Student: The target is a CoA-binding domain-containing protein: MIERVVRGMRTVAVVGASASPDRPSHQVARYLLDRGVDVVAVNPNLDELFGRPAYPTLLALPGPVDVVDVFRRPEAVPTIAEQAVALGAGALWLQFGVISEEGARIAAEGGLDVVVDRCLKVEHALLR
The starting binder is: SDEETEEEMAEIVRQIYEKAREENKNRKDFELPRELWFEAHELYLRLREIVKNAENVTLDMKILLDVGYSLLDYAIKNAEDPDFKKEARVKLAQ

The predicted pose of the binder on its target:
């Protein structure tokens, strides 16, 4: 499943994206852009990231994405999962330490692939 | 060959990554306890030695080295012990 998600991803929404270069969400977003992935930043406190528009929520995105990559507190994940299902995303990816059984269940029941407690940058790099 | 070297580095990165994943099953944040962090740092030094000795440093080698660094750096940022953080930052900057 992880290999399928990573090899198939063309567009990734990074939820919790940050303008601060020392944040993992910034570093992962930068990495993915440098590797040719179309990255969309989702953070209500950002207007833009890397010269591209940022969006306040997943529901504000102009279209569906292949992967919703989450850098948020576990408590936020159920709402994000509901939005990812409604958006028609392909997968919900919960970054390292982001563990929500309810959020994972919502996404899985909505037909999404679900990855928990893994880093998308690391998995992409290891697939080479 | 370059591919064999890249696979060796990928295996080392997997070991660093699994140390981080195993510890975070038991914690709310991405952390490495002091002992595990220094064990992971030894693995990172092996990545640096491989790159240092490589005849041709490929893009994948650079990426794998960066990933190893990032895992260690992220664990420092989440650590609670200020003495550990200070020591680890110095080691990682070297």
């Amino acid at each position: 499943m992880i290999e399928r998600v990573v090899r198939g991803m063309r567009t990734v929404a990074v939820v919790g994206a940050s303008a601060s270069p020392d944040r993992p969400s910034h570093q992962v977003a930068r990495y993915l852009l440098d590797r040719g992935v179309d990255v969309v930043a989702v953070n209500p406190n950002l207007d833009e990231l890397f010269g591209r528009p940022a969006y306040p929520t997943l529901l504000a995105l102009p279209g569906p994405v292949d992967v919703v990559d989450v850098f948020r507190r576990p408590e936020a994940v159920p709402t994000i999962a509901e939005q990812a299902v409604a958006l028609g995303a392909g997968a919900l990816w919960l970054q390292f330490g982001v563990i929500s059984e309810e959020g994972a269940r919502i996404a899985a029941e909505g037909g999404l692939d679900v990855v928990v407690d893994r880093c998308l940058k690391v998995e992409h790099a290891l697939l080479r | 060959s370059d591919e064999e070297t890249e696979e060796e580095m990928a295996e080392i990165v997997r070991q660093i990554y699994e140390k981080a994943r195993e510890e975070n099953k038991n914690r709310k944040d991405f952390e490495l306890p002091r002992e595990l962090w220094f064990e992971a740092h030894e693995l990172y030094l092996r990545l640096r030695e491989i790159v240092k000795n490589a005849e041709n440093v490929t893009l994948d080698m650079k990426i794998l080295l960066d990933v190893g660094y990032s895992l260690l750096d992220y664990a420092i940022k989440n650590a609670e012990d200020p003495d550990f953080k200070k020591e680890a930052r110095v080691k990682l900057a070297q």

Tutor: Every structure and mutation effect here is computed, not measured.

Student: Tell me if p.Ala10Ile with p.Phe30Ile in the binder compromises binding.

Tutor: Yes, predicted binding is compromised. Ile10 in helix 1 rests against target Arg128, which alanine only grazes, but Ile30 in helix 2 loses phenylalanine's contact with target Phe96. Binder Tyr17 and Tyr74 also lose packing, which new polar contacts elsewhere apparently cannot offset.

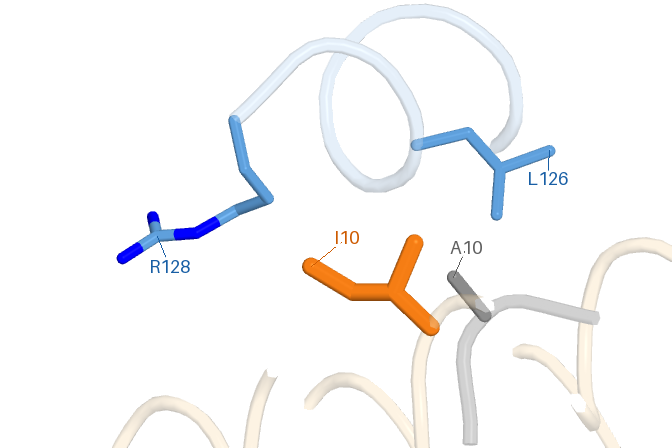
p.Ala10Ile, with the old side chain gray, the new one orange, and target Leu126 and Arg128 blue. Throughout, dashed lines are the polar contacts of just the one model drawn; the discussion ignores those that don't recur across predictions.

Student: Good or bad for binding: p.Tyr17Phe with p.Lys28Arg?

Tutor: Very bad, in the prediction, with no reliable placement of the binder. Tyr17 in helix 1 hydrogen-bonds to target Glu123 and the Cys119 backbone, while loop residue Lys28 only brushes target Gly97. Losing the hydroxyl is the likelier cause, though the pair doesn't isolate it.

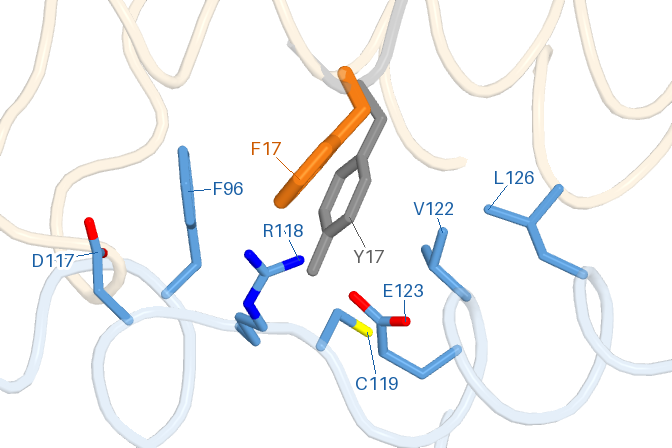
p.Tyr17Phe overlaid on the parent's pose, near target Cys119, Val122 and Glu123.

Student: Is the design with p.Ala10Trp and p.Leu64Val worth pursuing for binding?

Tutor: No, it is predicted to bind far worse, and its position is uncertain. Binder Ala10 and Leu64, the latter in helix 3, both skim target Leu126 and Arg128. Tryptophan may crowd that patch, or valine may leave a gap.

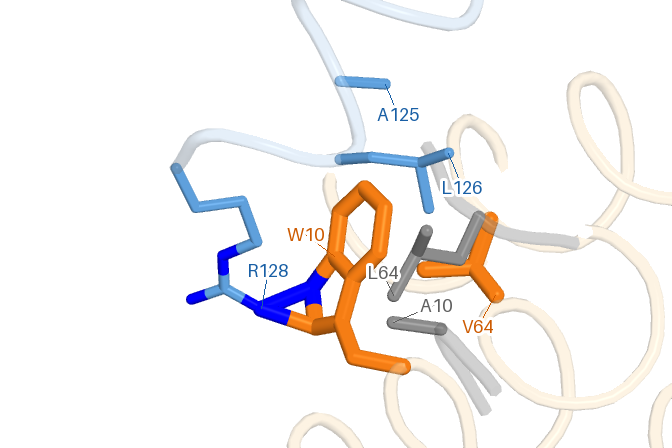
p.Ala10Trp and p.Leu64Val beside target Ala125, Leu126 and Arg128.

Student: Does p.Val67Met leave binding intact?

Tutor: No, it severely impairs modelled binding, leaving no convincing complex. Val67 in helix 3 sits against target Lys121 and Val122, where the longer methionine probably lacks room.

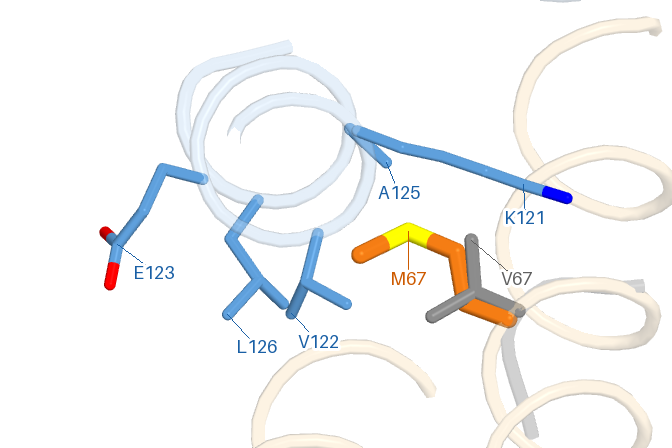
p.Val67Met overlaid on the parent's pose, near target Lys121 and Val122.

Student: True or false: p.Tyr17Trp would outperform the parent in binding.

Tutor: False, it is expected to underperform badly, with no settled binding mode. Tryptophan stays aromatic but is bulkier, and lacks the hydroxyl that seems to suit target Cys119 and Glu123.

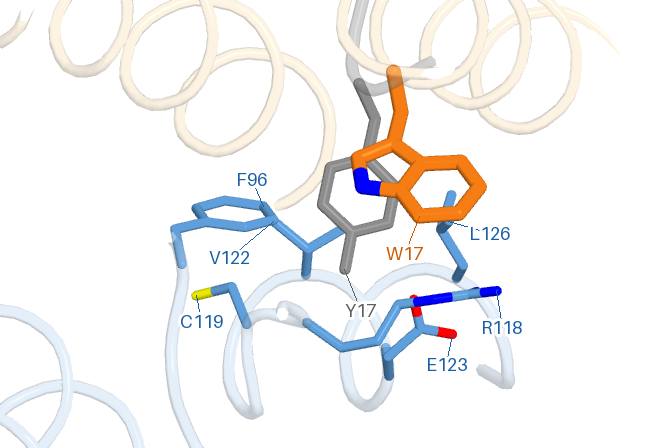
p.Tyr17Trp among target Phe96, Cys119, Val122 and Glu123.

Student: Tell me if p.Ser1Asn with p.Lys25Arg compromises binding.

Tutor: It doesn't; it greatly strengthens predicted binding, and this design becomes the parent. Binder position 1 stays free of lasting target contact. Arg25 in helix 1 just reaches target Asp117, unlike lysine, while binder Arg21 gains a hydrogen bond to that aspartate's backbone and packing against target Arg118. Arginine's longer reach toward the acid may help, but neither mutation is tested alone.

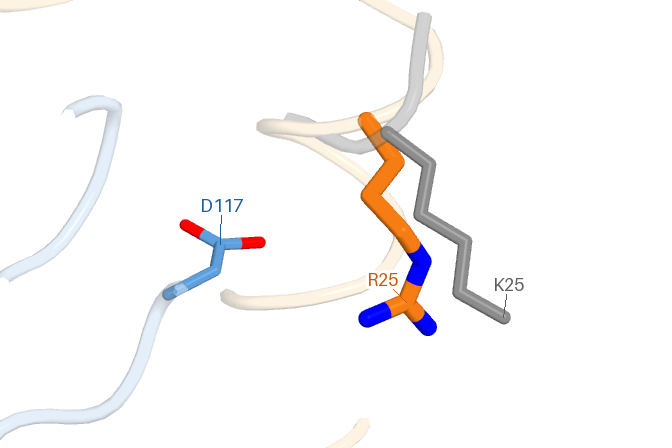
p.Lys25Arg beside target Asp117.

Student: Good or bad for binding: p.Tyr17Lys with p.Asp66Leu?

Tutor: Very bad; the prediction finds no dependable complex. Lysine lacks the ring that lies against target Phe96, Val122, Glu123 and Leu126, and leucine cannot keep the salt bridge from Asp66 in helix 3 to target Lys121. Either loss could matter.

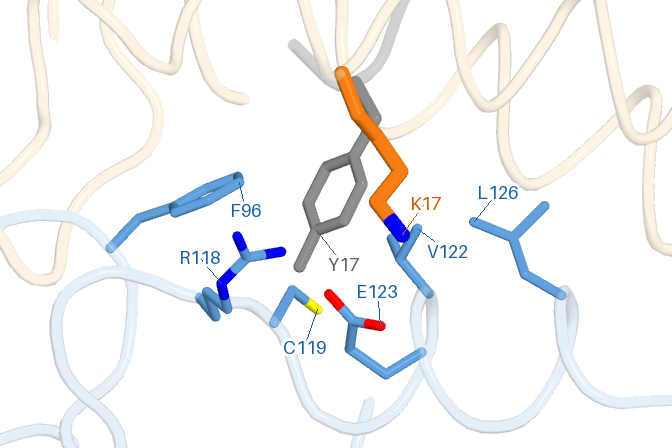
p.Tyr17Lys overlaid on the parent's pose, near target Phe96, Val122 and Glu123.

Student: Is the design with p.Arg14Ile and p.Tyr74Gln worth pursuing?

Tutor: No, computed binding is far worse, and the docking is unclear. In the parent, Arg14 in helix 1 leans on target Leu126, and Tyr74 in helix 3 on target Pro24 and Phe96. Both replacements are smaller and may give up packing, but their effects can't be separated.

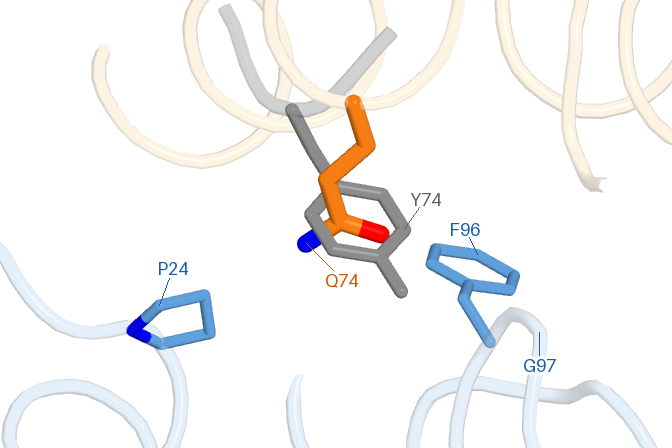
p.Tyr74Gln near target Pro24, Phe96 and Gly97.

Student: Does p.Glu18Trp leave binding intact?

Tutor: No, it impairs predicted binding. Glu18 in helix 1 lightly touches target Arg118, whereas tryptophan finds no stable partner. Despite new polar contacts nearby, binder Tyr17 loses its bond to the target Cys119 backbone. That, or removing a negative charge near the arginine, may explain the drop.

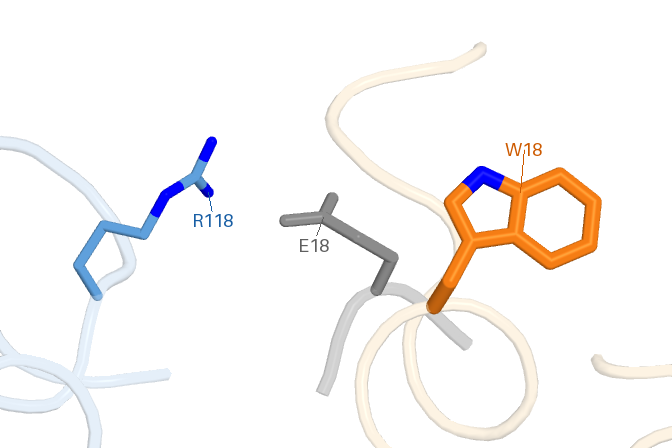
p.Glu18Trp beside target Arg118.

Student: True or false: p.Tyr17His would outperform the parent.

Tutor: False, its modelled binding falls far short. His17 keeps only the packing on target Val122, losing the hydrogen bonds to Cys119 and Glu123. The smaller ring probably cannot span the site.

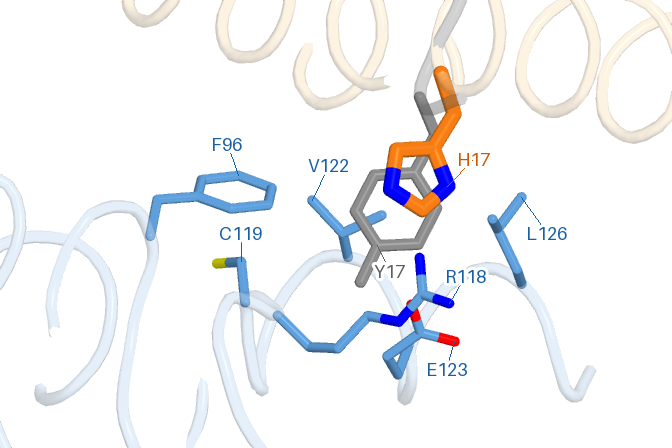
p.Tyr17His among target Cys119, Val122 and Glu123.

Student: Tell me if p.Glu7Leu with p.Tyr17Ala compromises binding.

Tutor: Yes, predicted binding is heavily compromised, with no trustworthy placement. Leucine removes the charge that pairs Glu7 in helix 1 with target Arg128, and alanine strips away tyrosine's ring and hydroxyl. Both may contribute.

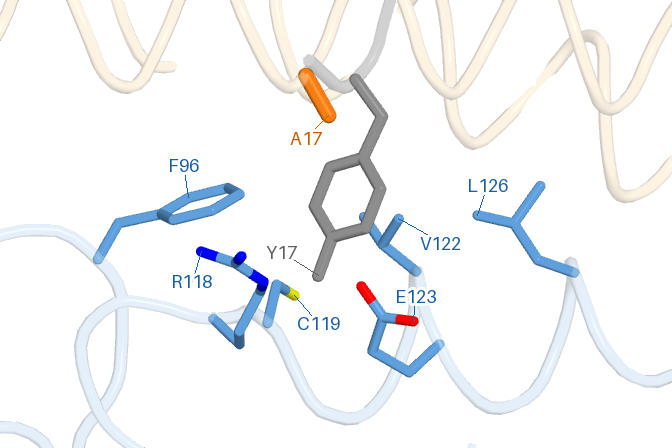
p.Tyr17Ala near target Phe96, Cys119, Val122 and Glu123.

Student: Good or bad for binding: p.Leu64Ile?

Tutor: Very bad, as modelled; the complex is no longer well defined. Binder Leu64 only skims target Ala125, Leu126 and Arg128, so contacts hardly explain this. Branching closer to the backbone might disturb the binder's own helix packing.

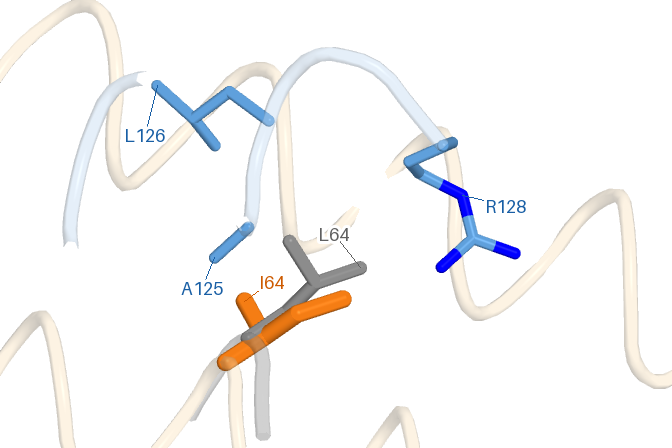
p.Leu64Ile beside target Ala125, Leu126 and Arg128.

Student: Is p.Tyr74Asn worth pursuing for binding?

Tutor: Yes, it is predicted to bind better, and it becomes the parent. Asn74 trades ring packing on target Pro24 and Phe96 for a hydrogen bond to target Gln27, and binder Arg21 gains a salt bridge to target Asp117. A short amide appears to suit this spot; the longer glutamine appears earlier only alongside another mutation, so the two can't be compared directly.

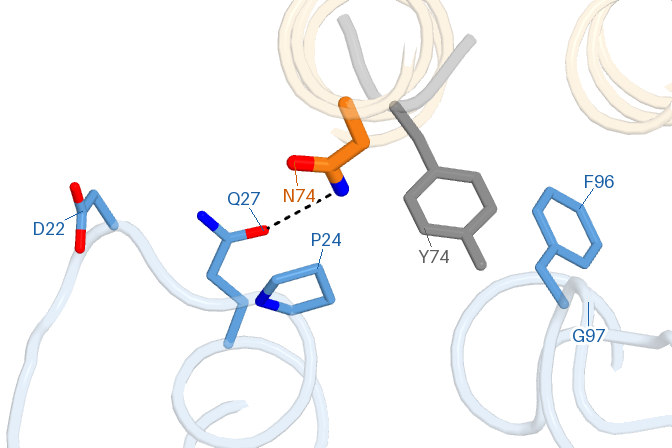
p.Tyr74Asn near target Pro24, Gln27 and Phe96.

Student: Does p.Asp60Glu leave binding intact?

Tutor: No, computed binding drops sharply. Glu60 in helix 3 keeps the charge and lies against target Arg128, which aspartate scarcely reaches. That added contact doesn't explain the loss.

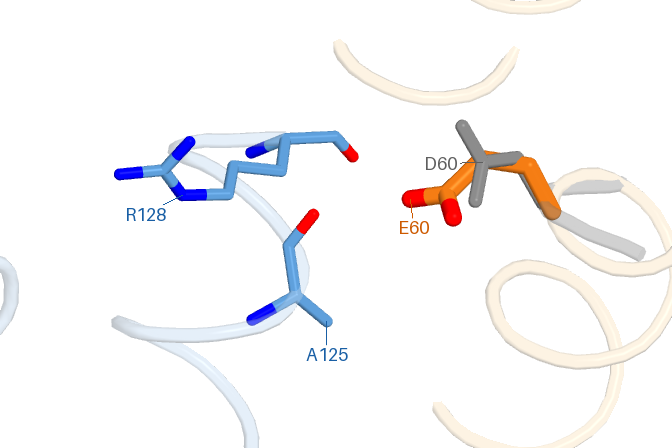
p.Asp60Glu beside target Ala125 and Arg128.

Student: True or false: p.Pro33Ala would outperform the parent.

Tutor: True, it is expected to bind better, and it is carried forward. Neither residue at this helix 2 position holds a target contact, so the effect seems indirect. Alanine restores a backbone NH and may steady the helix.

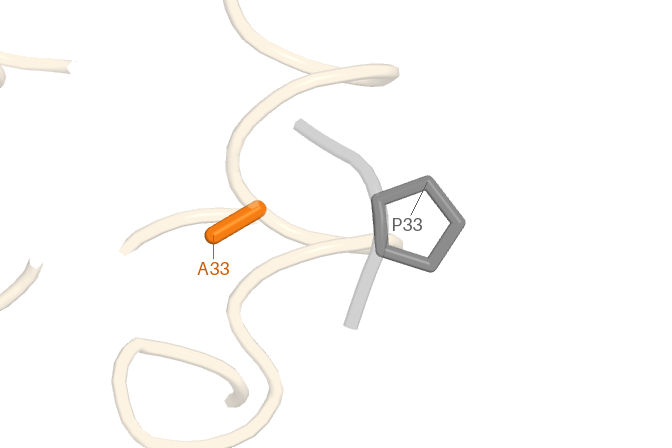
p.Pro33Ala, with the old binder overlaid on the new pose and no target residue close enough to draw.

Student: Tell me if p.Ala10Asn with p.Arg21His compromises binding.

Tutor: Yes, predicted binding weakens. Binder Asn10 adds packing on target Leu126 and Arg128 and a hydrogen bond to the Leu126 backbone. His21 in helix 1 still engages target Phe96 and Asp117 but no longer Arg118, and binder Leu71 loses contact with Phe96. Lost packing may outweigh the new bonds, though neither mutation can be singled out.

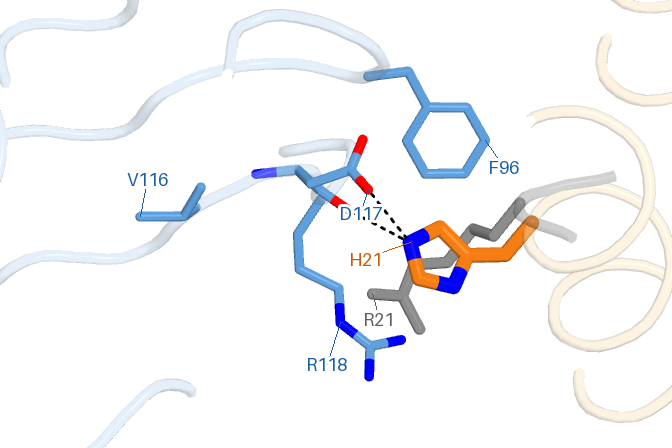
p.Arg21His near target Phe96, Asp117 and Arg118.

Student: Good or bad for binding: p.Leu64Ala?

Tutor: Very bad, by the prediction. Alanine loses even leucine's faint contact with target Ala125 and Leu126. Since isoleucine also fares poorly, leucine's particular shape may support the binder's surface here.

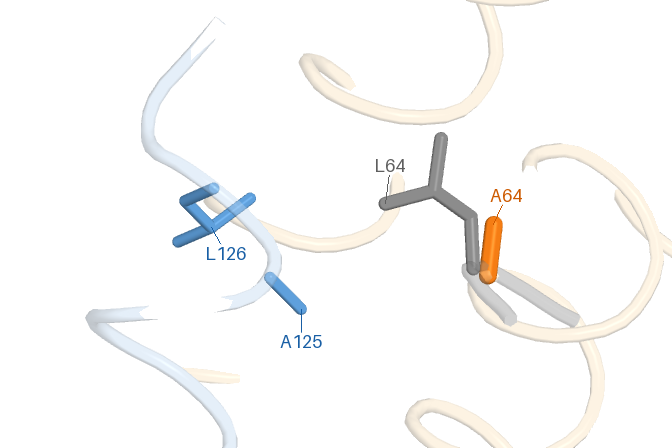
p.Leu64Ala beside target Ala125 and Leu126.

Student: Which design is best overall?

Tutor: The one carrying p.Ser1Asn, p.Lys25Arg, p.Pro33Ala and p.Tyr74Asn, with a confidently modelled interface and far better predicted binding than the start: NDEETEEEMAEIVRQIYEKAREENRNRKDFELARELWFEAHELYLRLREIVKNAENVTLDMKILLDVGYSLLDNAIKNAEDPDFKKEARVKLAQ

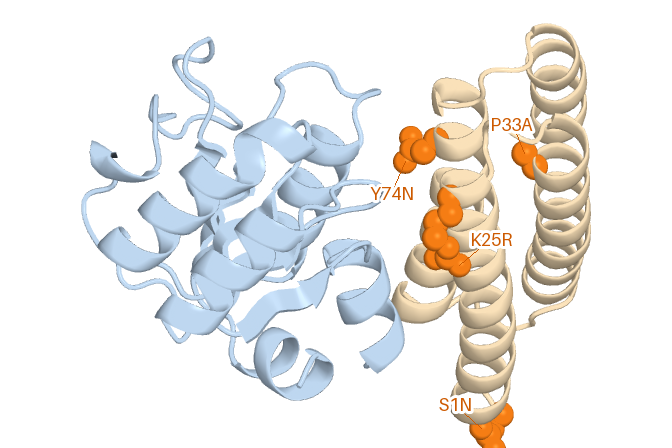
The final complex, with the target pale blue, the binder pale orange, and side chains that differ from the start as orange spheres.

Student: What does this target want from a binder?

Tutor: The predictions favor tyrosine at binder position 17, with its ring against target Phe96 and Val122 and hydrogen bonds to Glu123 and the Cys119 backbone. Along helix 1, they favor Val13 and Arg14 against target Leu126, and arginines at 21 and 25 beside target Asp117, where Arg25 ends up forming a salt bridge.

On helix 3, they favor hydrophobic Val67 and Leu71 against target Val122, Ile63 against target Arg35, and acidic Asp66 paired with target Lys121. Polar Asn74 and Lys77 hydrogen-bond to target Gln27 and the Asp22 backbone, respectively. Away from the interface, alanine is preferred to proline at binder position 33.

They disfavor replacing the binder's Tyr17, lengthening Val67 or Asp60, putting tryptophan at 18, or reshaping Leu64. Even a conservative mutation at a position with little target contact can cost much of the predicted binding.